# Mutations in an antibody Fv against a NUDIX domain-containing protein from Mycoplasmatota

Target, NUDIX domain-containing protein: MEYLDIYDDERNKTGQTTTRGHITNKNNNLLAVFIVVFNHEGKMLIQKRSPDKFISPGVWDLSAGGAVLSGESSFQGAYREAMEEIGYRLDSTRKKPVFSEYYSTFIVDYYLAQTDWDLSKFKIQKEEVDEIKYCDLSEIETLMQKKLFREHSLNIIRLLFEINQNIKF

Starting antibody, heavy chain (HC) and light chain (LC), each numbered sequentially: VH: QVQLQQSGAELARPGASVKLSCKASGYTSTTNITQWLKQRPGQGLEWIGAISFKKGKTKFTQKFKDKATLTADKSSTTAYMQLSSLASEDSAVYYCARPETAYLFFGYWGQGTTLTVSS VL: QAVVTQESALTTSPGETVTLTCRSSTGGVTFGIYVNWVQEKPDHLFTGLIGGMSSRSPGVPARFSGSLIGDKAALIITGAQTEDEAIYFCALLLESQLVFGGGTKLTVL

A model of the two together, with the target as the first chain:
């Protein structure tokens, strides 16, 4: 059973916990992370969710992500999710998200990475991830139009590509 | 074209068990999930649970955790629900449903199986 | 236990816009991707309408759309038609389970 810390709107842990999928009241937030990996051609690594998942099965999503567990920092959650889902070790000297979203019951932190890995170096967790590939923006837009990509704001997807072009690692 | 064909109506006595089936055909779905629902006469829908078609993983609404057992046959694309220790409140129409898209979890529906539990 | 609440009944006329709502007893609906709308017509004919905000079944008319209004999920029927008379259910993902509302009976006069 995985427990999640509850945060107030100032990102302070309240001392209360809950389980995944529970909807909290306002000013009681869960924390989630996305890890977004780009190659040197500027293509985003995307993952296809396992067809056996109960929620959003068989759709493409960002490189990795998940809920931050009770007792973890945001970066510790991001590091764990990247390692578990795609076998990628985030740079632990850069522990800040590139941006965050604040919803009425969720805080979402975005971590960006650049890699020279080809697809064969990633180790996907077969229970969670069906396949991976590198895509440019137009390919992801096409997947979104076909409802084959997890529902994210198109402007967030565009922002991620723009950040990658303007951030040096 | 996706079709979900459910097994025929059942008549059972209290305390018995029944096994309902749901066979999927013609699918181009990217998913392996079959979901089960209950509708009593004049009432709304209750989600019973779901089974991963290939992996056999299950999830249940807590109310049904000890009432329903979900299984699946990989080779025939058929999901099964066994209901045990039947009582009058188990009389209902039972539906199977499958995702049509990533976000439309209840896109494809079976025709329903009527279960009547009578003494 | 979480309860999903819908209007029990609504009446509209052909050509009118009607909004059906769906809320959870435990909190606001914050992500439309976990909302599904289902139509039931006579003789237990169930049709999936909309999943998430915009994932409409291919055979569902464009007059059906999903929305979030305040802390509620909404199904909007723009220009209701007589064949839209039905019972409409929403389902929400709550506590790792899918929970249906009680359904809204829509009458089109």
């Amino acid at each position: 059973m995985e427990y999640l810390d509850i945060y107030d709107d100032e990102r302070n842990k309240t001392g209360q916990t809950t389980t995944r999928g529970h909807i909290t009241n306002k000013n009681n937030n869960l924390l989630a992370v996305f890890i977004v990996v780009f190659n040197h051609e500027g293509k985003m690594l995307i993952q296809k969710r396992s067809p056996d998942k109960f929620i959003s099965p068989g759709v493409w999503d960002l490189s990795a992500g998940g809920a931050v567990l009770s007792g973890e920092s945001s970066f510790q959650g991001a590091y764990r999710e990247a390692m578990e889902e795609i076998g990628y070790r985030l740079d632990s000297t850069r522990k800040k998200p590139v941006f965050s979203e604040y919803y009425s019951t969720f805080i979402v932190d975005y971590y960006l990475a650049q890699t020279d890995w080809d697809l064969s170096k990633f180790k996907i967790q077969k229970e969670e991830v069906d396949e991976i590939k590198y895509c440019d923006l137009s390919e992801i837009e096409t997947l979104m139009q076909k409802k084959l990509f997890r529902e994210h704001s198109l402007n967030i997807i565009r922002l991620l590509f723009e950040i990658n072009q303007n951030i040096k690692f | 074209q996706v079709q979900l064909q459910q097994s025929g109506a059942e008549l059972a006595r209290p305390g018995a068990s029944v096994k309902l089936s749901c066979k999927a055909s013609g699918y181009t779905s990217t998913t392996n999930i079959t979901q089960w629902l209950k509708q009593r006469p004049g009432q709304g829908l209750e989600w019973i649970g779901a089974i991963s078609f290939k992996k056999g993983k299950t999830k249940f609404t807590q109310k049904f955790k000890d009432k329903a057992t979900l299984t699946a046959d990989k080779s025939s694309t058929t999901a099964y629900m066994q209901l045990s220790s039947l009582a009058s409140e188990d009389s209902a129409v039972y539906y199977c449903a499958r995702p049509e898209t990533a976000y439309l979890f209840f896109g494809y529906w079976g025709q329903g199986t009527t279960l009547t539990v009578s003494s | 236990q979480a309860v999903v609440t819908q209007e029990s009944a609504l009446t509209t006329s052909p050509g009118e816009t009607v909004t059906l709502t769906c809320r959870s007893s435990t909190g606001g609906v914050t992500f439309g991707i976990y909302v599904n709308w289902v139509q039931e017509k006579p003789d237990h004919l169930f049709t999936g309408l909309i999943g998430g905000m915009s994932s409409r079944s291919p055979g569902v008319p464009a007059r059906f759309s999903g929305s979030l209004i305040g802390d509620k999920a909404a199904l909007i029927i723009t220009g209701a038609q007589t064949e839209d008379e039905a019972i409409y259910f929403c389902a929400l993902l709550l506590e790792s389970q899918l929970v249906f509302g009680g359904g809204t009976k829509l009458t089109v006069l």

All structures and outcomes here are computed; nothing was measured in a laboratory, and each effect is called from a structure prediction model's own judgment of the interface.

## HC Y103→R + LC G27→I + LC S55→T + LC L93→F

HC Y103→R (CDR-H3), LC G27→I (CDR-L1), LC S55→T (CDR-L2) and LC L93→F (CDR-L3) together may render the binder less potent at binding the target than the starting design, by prediction. The model places neither version on the target with confidence, so no contacts can explain the loss. The mutations add a positive charge, two larger hydrophobic groups and one extra methyl, and their effects cannot be separated. The starting design remains the working design.

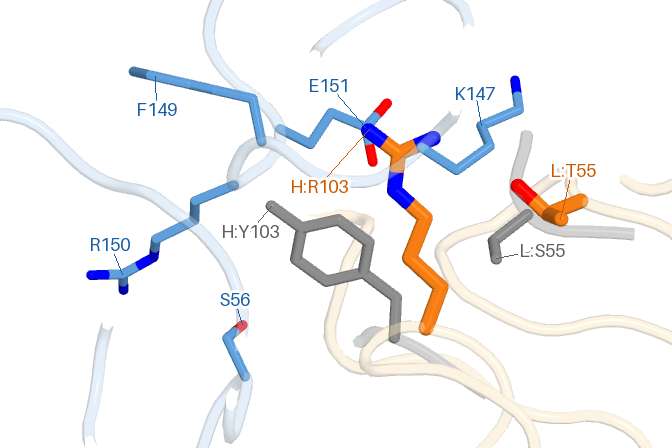
HC Y103→R and LC S55→T in close-up, with the old side chains in gray, the new ones in orange and target residues S56, K147, F149, R150 and E151 in blue. In every panel, a dashed line is a polar contact in that particular model; the description keeps to bonds found in a majority of the models.

## LC G52→D + LC S55→G

Carrying LC G52→D and LC S55→G, both in CDR-L2, the modelled complex appears less stable than the working design. One mutation adds a negative charge and the other removes a hydroxyl, but again neither version is confidently placed, and the contacts are silent on the cause. The working design is unchanged.

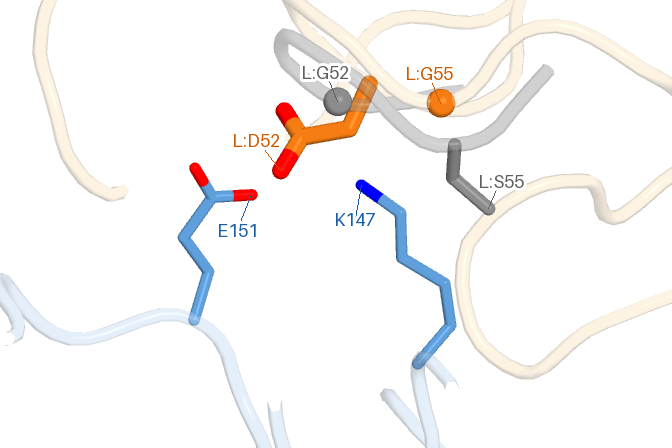
LC G52→D and LC S55→G in close-up, with target residues K147 and E151.

## HC T30→N + HC Y103→N + LC L93→Q + LC L94→N

HC T30→N (CDR-H1), HC Y103→N (CDR-H3), LC L93→Q and LC L94→N (both CDR-L3) are predicted to make a probably tighter binder than the working design. A confident interface now appears. The side chain of LC Q93 hydrogen-bonds to the backbone of target F54 and lies against F54 and I55, while that of LC N94 hydrogen-bonds to the backbone of target G21. HC N103 sits against target E151, and HC N30 makes only slight contacts. The amides probably help by pairing with exposed backbone, which leucine side chains cannot do, though the four mutations are not tested apart. All four are carried forward.

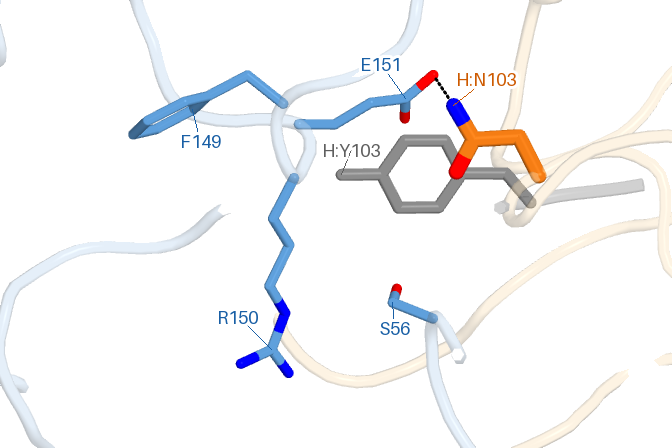
HC Y103→N in close-up, with target residues S56, F149, R150 and E151.

## HC N103→H

The HC N103→H variant, changed in CDR-H3, is predicted to engage the target about as strongly as the working design does. Asparagine touches target E151; histidine keeps that contact and reaches K147 and R150 as well. The wider contact brings no clear predicted benefit, perhaps because it adds no hydrogen bond. Asparagine stays in the working design.

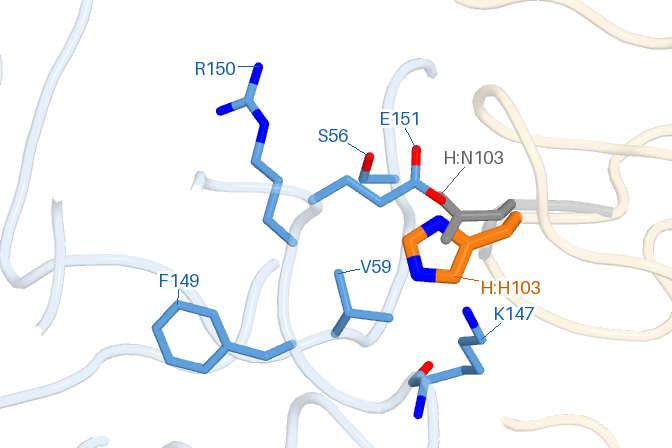
HC N103→H in close-up, with target residues S56, V59, K147, F149, R150 and E151.

## HC T31→S + LC T26→E + LC G52→M + LC Q93→R

For HC T31→S (CDR-H1), LC T26→E (CDR-L1), LC G52→M (CDR-L2) and LC Q93→R (CDR-L3), the predicted consequence for complex formation is a large loss. In the working design, HC T31 rests on target P57, LC Q93 bonds to the F54 backbone, and LC T26 and LC G52 make only marginal contacts. The variant loses its confident placement altogether. Replacing the neutral amide of Q93 with a longer, charged side chain may contribute, but no single mutation can be blamed. None is kept.

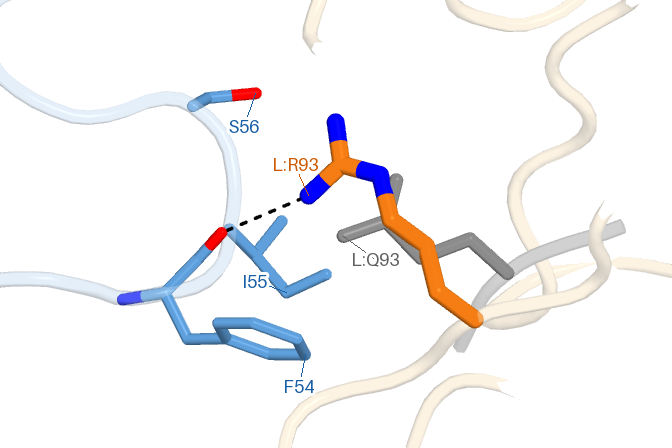
LC Q93→R in close-up, with target residues F54, I55 and S56.

## HC K59→F + LC G52→K

HC K59→F (CDR-H2) and LC G52→K (CDR-L2) may render the binder less potent at binding the target than the working design, by prediction. HC K59 lies along target F54, and LC G52 just reaches target E151; in the variant, confident placement is gone. Simple chemistry does not account for this, since phenylalanine could stack near F54 and lysine could attract E151. The working design stands.

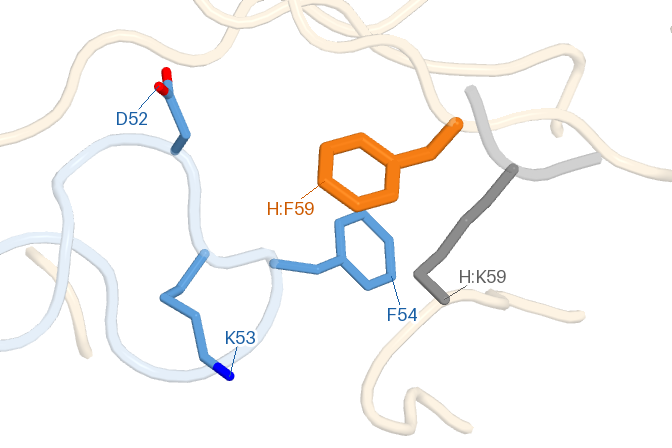
HC K59→F in close-up, with target residues D52, K53 and F54.

## HC N103→F + LC T26→K + LC F31→K + LC Y34→S

Carrying HC N103→F (CDR-H3) with LC T26→K, LC F31→K and LC Y34→S (all CDR-L1), the modelled complex appears far less stable than the working design. Before the change, LC F31 nestles among target F34, Y103, F106 and V108, and LC Y34 covers I55 while hydrogen-bonding to R150. No confident interface survives. Placing a charged lysine in that largely hydrophobic pocket is a plausible contributor, although the mutations act together. All four are dropped.

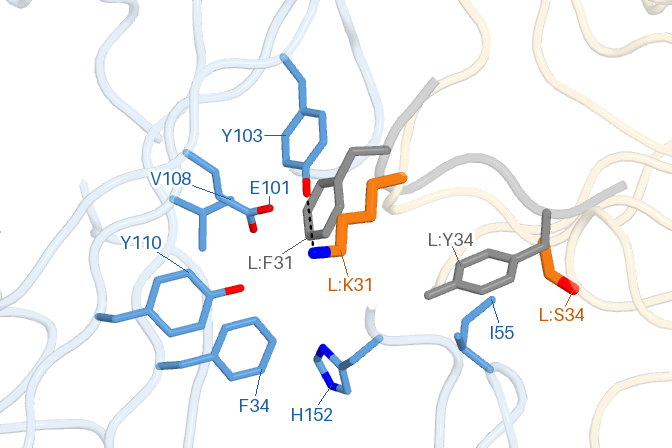
LC F31→K and LC Y34→S in close-up, with target residues F34, I55, E101, Y103, V108, Y110 and H152.

## HC S52→A + LC S96→A

HC S52→A (CDR-H2) and LC S96→A (CDR-L3) are predicted to give a probably tighter binder than the working design. HC A52 keeps the serine's contact with target D52, while LC A96 sits more firmly on G21 than S96 did. Nearby, the HC N32 side chain and the HC K55 backbone each gain a hydrogen bond to D52, though LC I33 loses its contact with target I23. Losing two small polar groups may allow a closer fit, but the pair is not separated. Both mutations are carried forward.

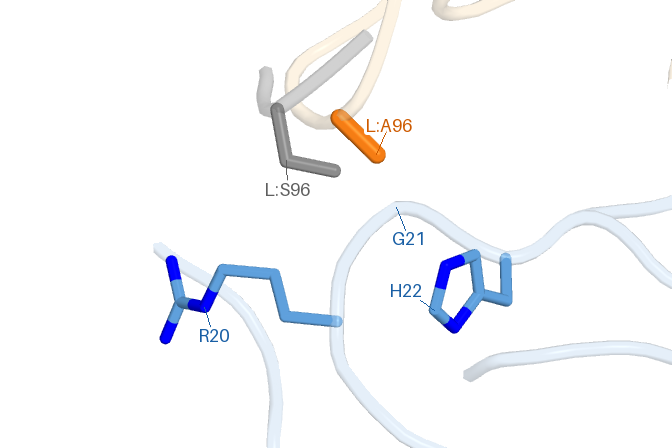
LC S96→A in close-up, with target residues R20, G21 and H22.

## HC K54→D + LC F31→M + LC G51→H + LC G52→N

The variant with HC K54→D (CDR-H2), LC F31→M (CDR-L1), LC G51→H (framework) and LC G52→N (CDR-L2) is predicted to engage the target far less strongly than the working design does. HC K54 lies against target D52, LC F31 fills its aromatic and aliphatic pocket, and the two glycines skim E151. Confident placement is lost. Setting an aspartate near D52 may cause repulsion, but the individual shares are unknown. The working design is retained.

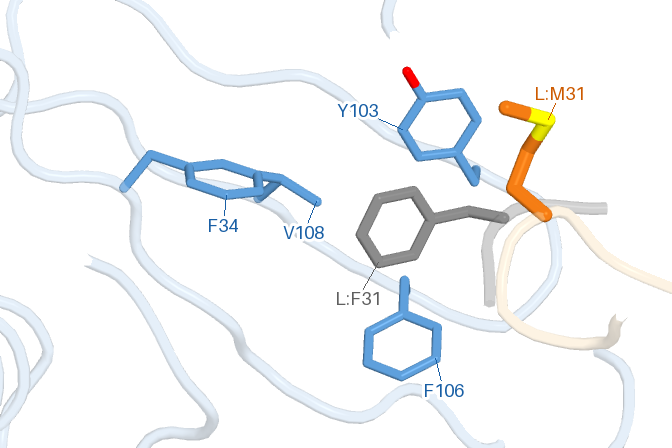
LC F31→M in close-up, with target residues F34, Y103, F106 and V108.

## HC A102→G

For HC A102→G, a single mutation in CDR-H3, the predicted consequence for complex formation is a large gain. The alanine leans on target S56, P57 and V59; glycine gives up that contact but forms a backbone-to-backbone hydrogen bond with P57. The side chains of HC T101 and HC N103 now also hydrogen-bond to the backbone of K147, and HC I33 reaches P57. Removing the methyl probably lets the loop settle closer. With nothing else changed, the effect belongs to this mutation, which is carried forward.

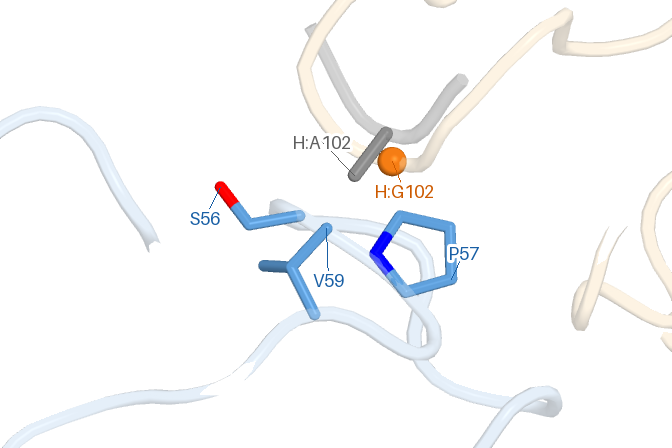
HC A102→G in close-up, with target residues S56, P57 and V59.

## LC F31→M + LC S55→R

LC F31→M (CDR-L1) and LC S55→R (CDR-L2) may render the binder far less potent at binding the target than the working design, by prediction. Methionine keeps only the Y103 contact of the four that phenylalanine makes. Arginine gains a salt bridge with target E151, replacing the hydrogen bonds that S55 makes to it through backbone and side chain. The poorer filling of the F31 pocket probably outweighs the new ion pair, though the two mutations are not isolated. Neither is kept.

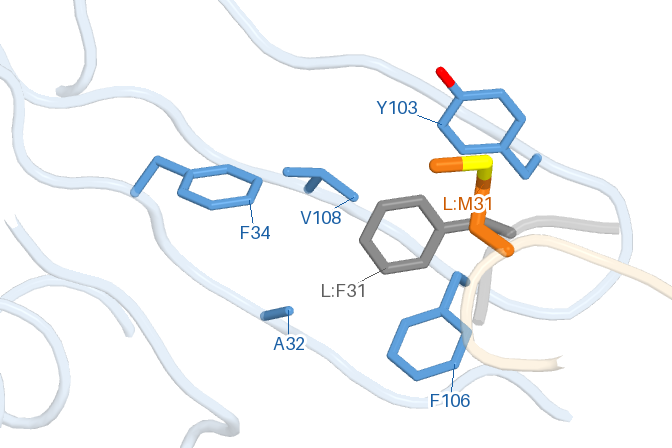
LC F31→M in close-up, with target residues A32, F34, Y103, F106 and V108.

## HC N32→L + HC T58→I + HC N103→F + LC E95→S

Carrying HC N32→L (CDR-H1), HC T58→I (CDR-H2), HC N103→F (CDR-H3) and LC E95→S (CDR-L3), the modelled complex appears less stable than the working design. HC N32 loses its hydrogen bonds to target P51 and D52. HC F103 touches more residues than N103 did, but gives up side-chain bonds to the backbone of K147 and F149. LC S95 has a weaker hold on R20, and HC T58 was marginal in either form. Lost polar pairing probably matters more than added hydrophobic contact. The working design is unchanged.

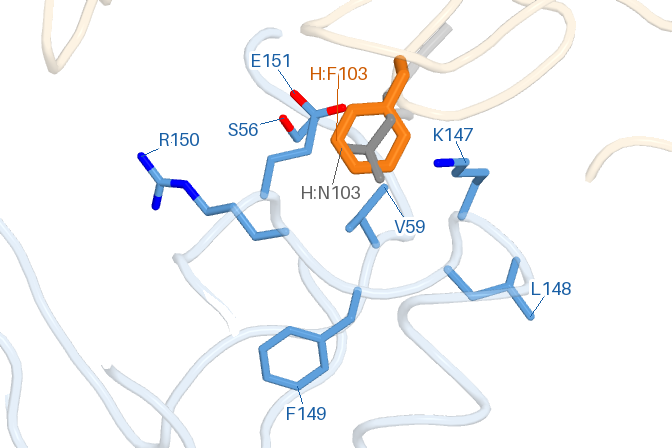
HC N103→F in close-up, with target residues S56, V59, K147, L148, F149, R150 and E151.

## HC K55→D

HC K55→D, in CDR-H2, is predicted to give a binder probably indistinguishable from the working design. K55 holds target D52 through its backbone, not its side chain. Aspartate brings a like charge close to D52 and that bond disappears, but the backbone of neighboring HC K54 forms one instead, which may offset the cost. Lysine stays.

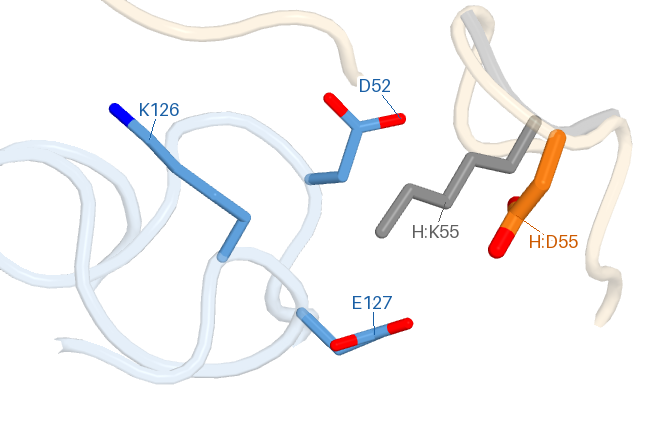
HC K55→D in close-up, with target residues D52, K126 and E127.

## HC I33→Y + LC T30→R + LC Y34→A + LC E95→Q

The variant with HC I33→Y (CDR-H1), LC T30→R and LC Y34→A (both CDR-L1), and LC E95→Q (CDR-L3) is predicted to engage the target far less strongly than the working design does. HC Y33 gains a hydrogen bond to the D52 backbone but loses contact with P57. LC A34 loses the bond to R150 and most of the cover over I55. LC R30 meets Y103, and LC Q95 still touches R20. The shrinking of Y34 is a likely contributor, not a proven one. None of the four is kept.

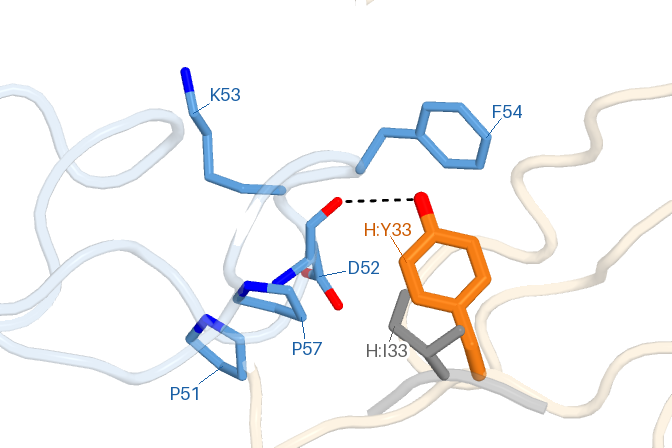
HC I33→Y in close-up, with target residues P51, D52, K53, F54 and P57.

## The final design

The best design carries HC T30→N + HC S52→A + HC A102→G + HC Y103→N + LC L93→Q + LC L94→N + LC S96→A. It is predicted to be far better than the starting design, with a confidently modelled interface.

Final design: VH: QVQLQQSGAELARPGASVKLSCKASGYTSNTNITQWLKQRPGQGLEWIGAIAFKKGKTKFTQKFKDKATLTADKSSTTAYMQLSSLASEDSAVYYCARPETGNLFFGYWGQGTTLTVSS VL: QAVVTQESALTTSPGETVTLTCRSSTGGVTFGIYVNWVQEKPDHLFTGLIGGMSSRSPGVPARFSGSLIGDKAALIITGAQTEDEAIYFCALQNEAQLVFGGGTKLTVL

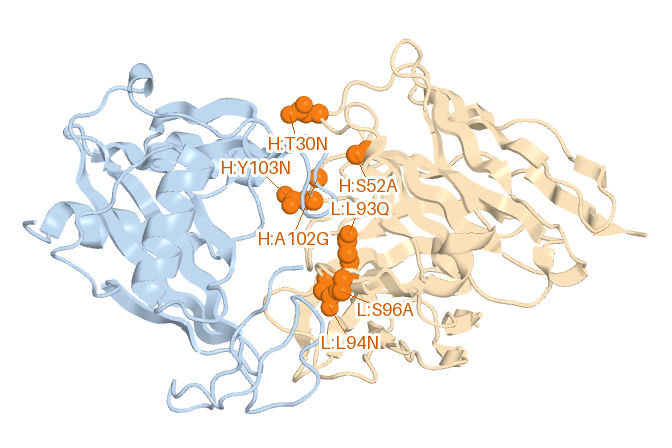
The whole final complex, with the target in pale blue, the binder in pale orange and the side chains that differ from the start as orange spheres.

## What this target wants from a binder

The clearest lesson is at HC 102, where the predictions favor glycine: it alone accounts for a large predicted gain, and its backbone pairs with target P57.

Around it, the predictions favor compact polar side chains that reach the target's backbone. HC N103 serves K147 and F149, LC Q93 serves F54, and LC N94 serves G21. Histidine at HC 103 was about equal before glycine arrived at 102, whereas arginine and phenylalanine there appear only in losing combinations. HC N32 suits P51 and D52 in the same polar way.

The light chain also needs aromatic side chains. LC F31 fills the pocket of F34, Y103, F106 and V108, and every combination that replaces it with lysine or methionine is predicted to lose heavily. LC Y34, which covers I55 and bonds to R150, shows the same pattern with serine and alanine.

Small residues suit HC 52, LC 96 and LC 52; all four replacements tried at LC G52 fall in losing combinations. LC S55 is best left as serine, as its bonds to E151 are not matched by an arginine salt bridge. HC K55 is more tolerant, since its contact runs through the backbone.

What to avoid, then, is charge or a poor fit in the F31 pocket, bulk at HC 102, and trading polar pairing for mere contact area. Apart from HC 102, 103 and 55, these lessons rest on mutations tested together and remain provisional.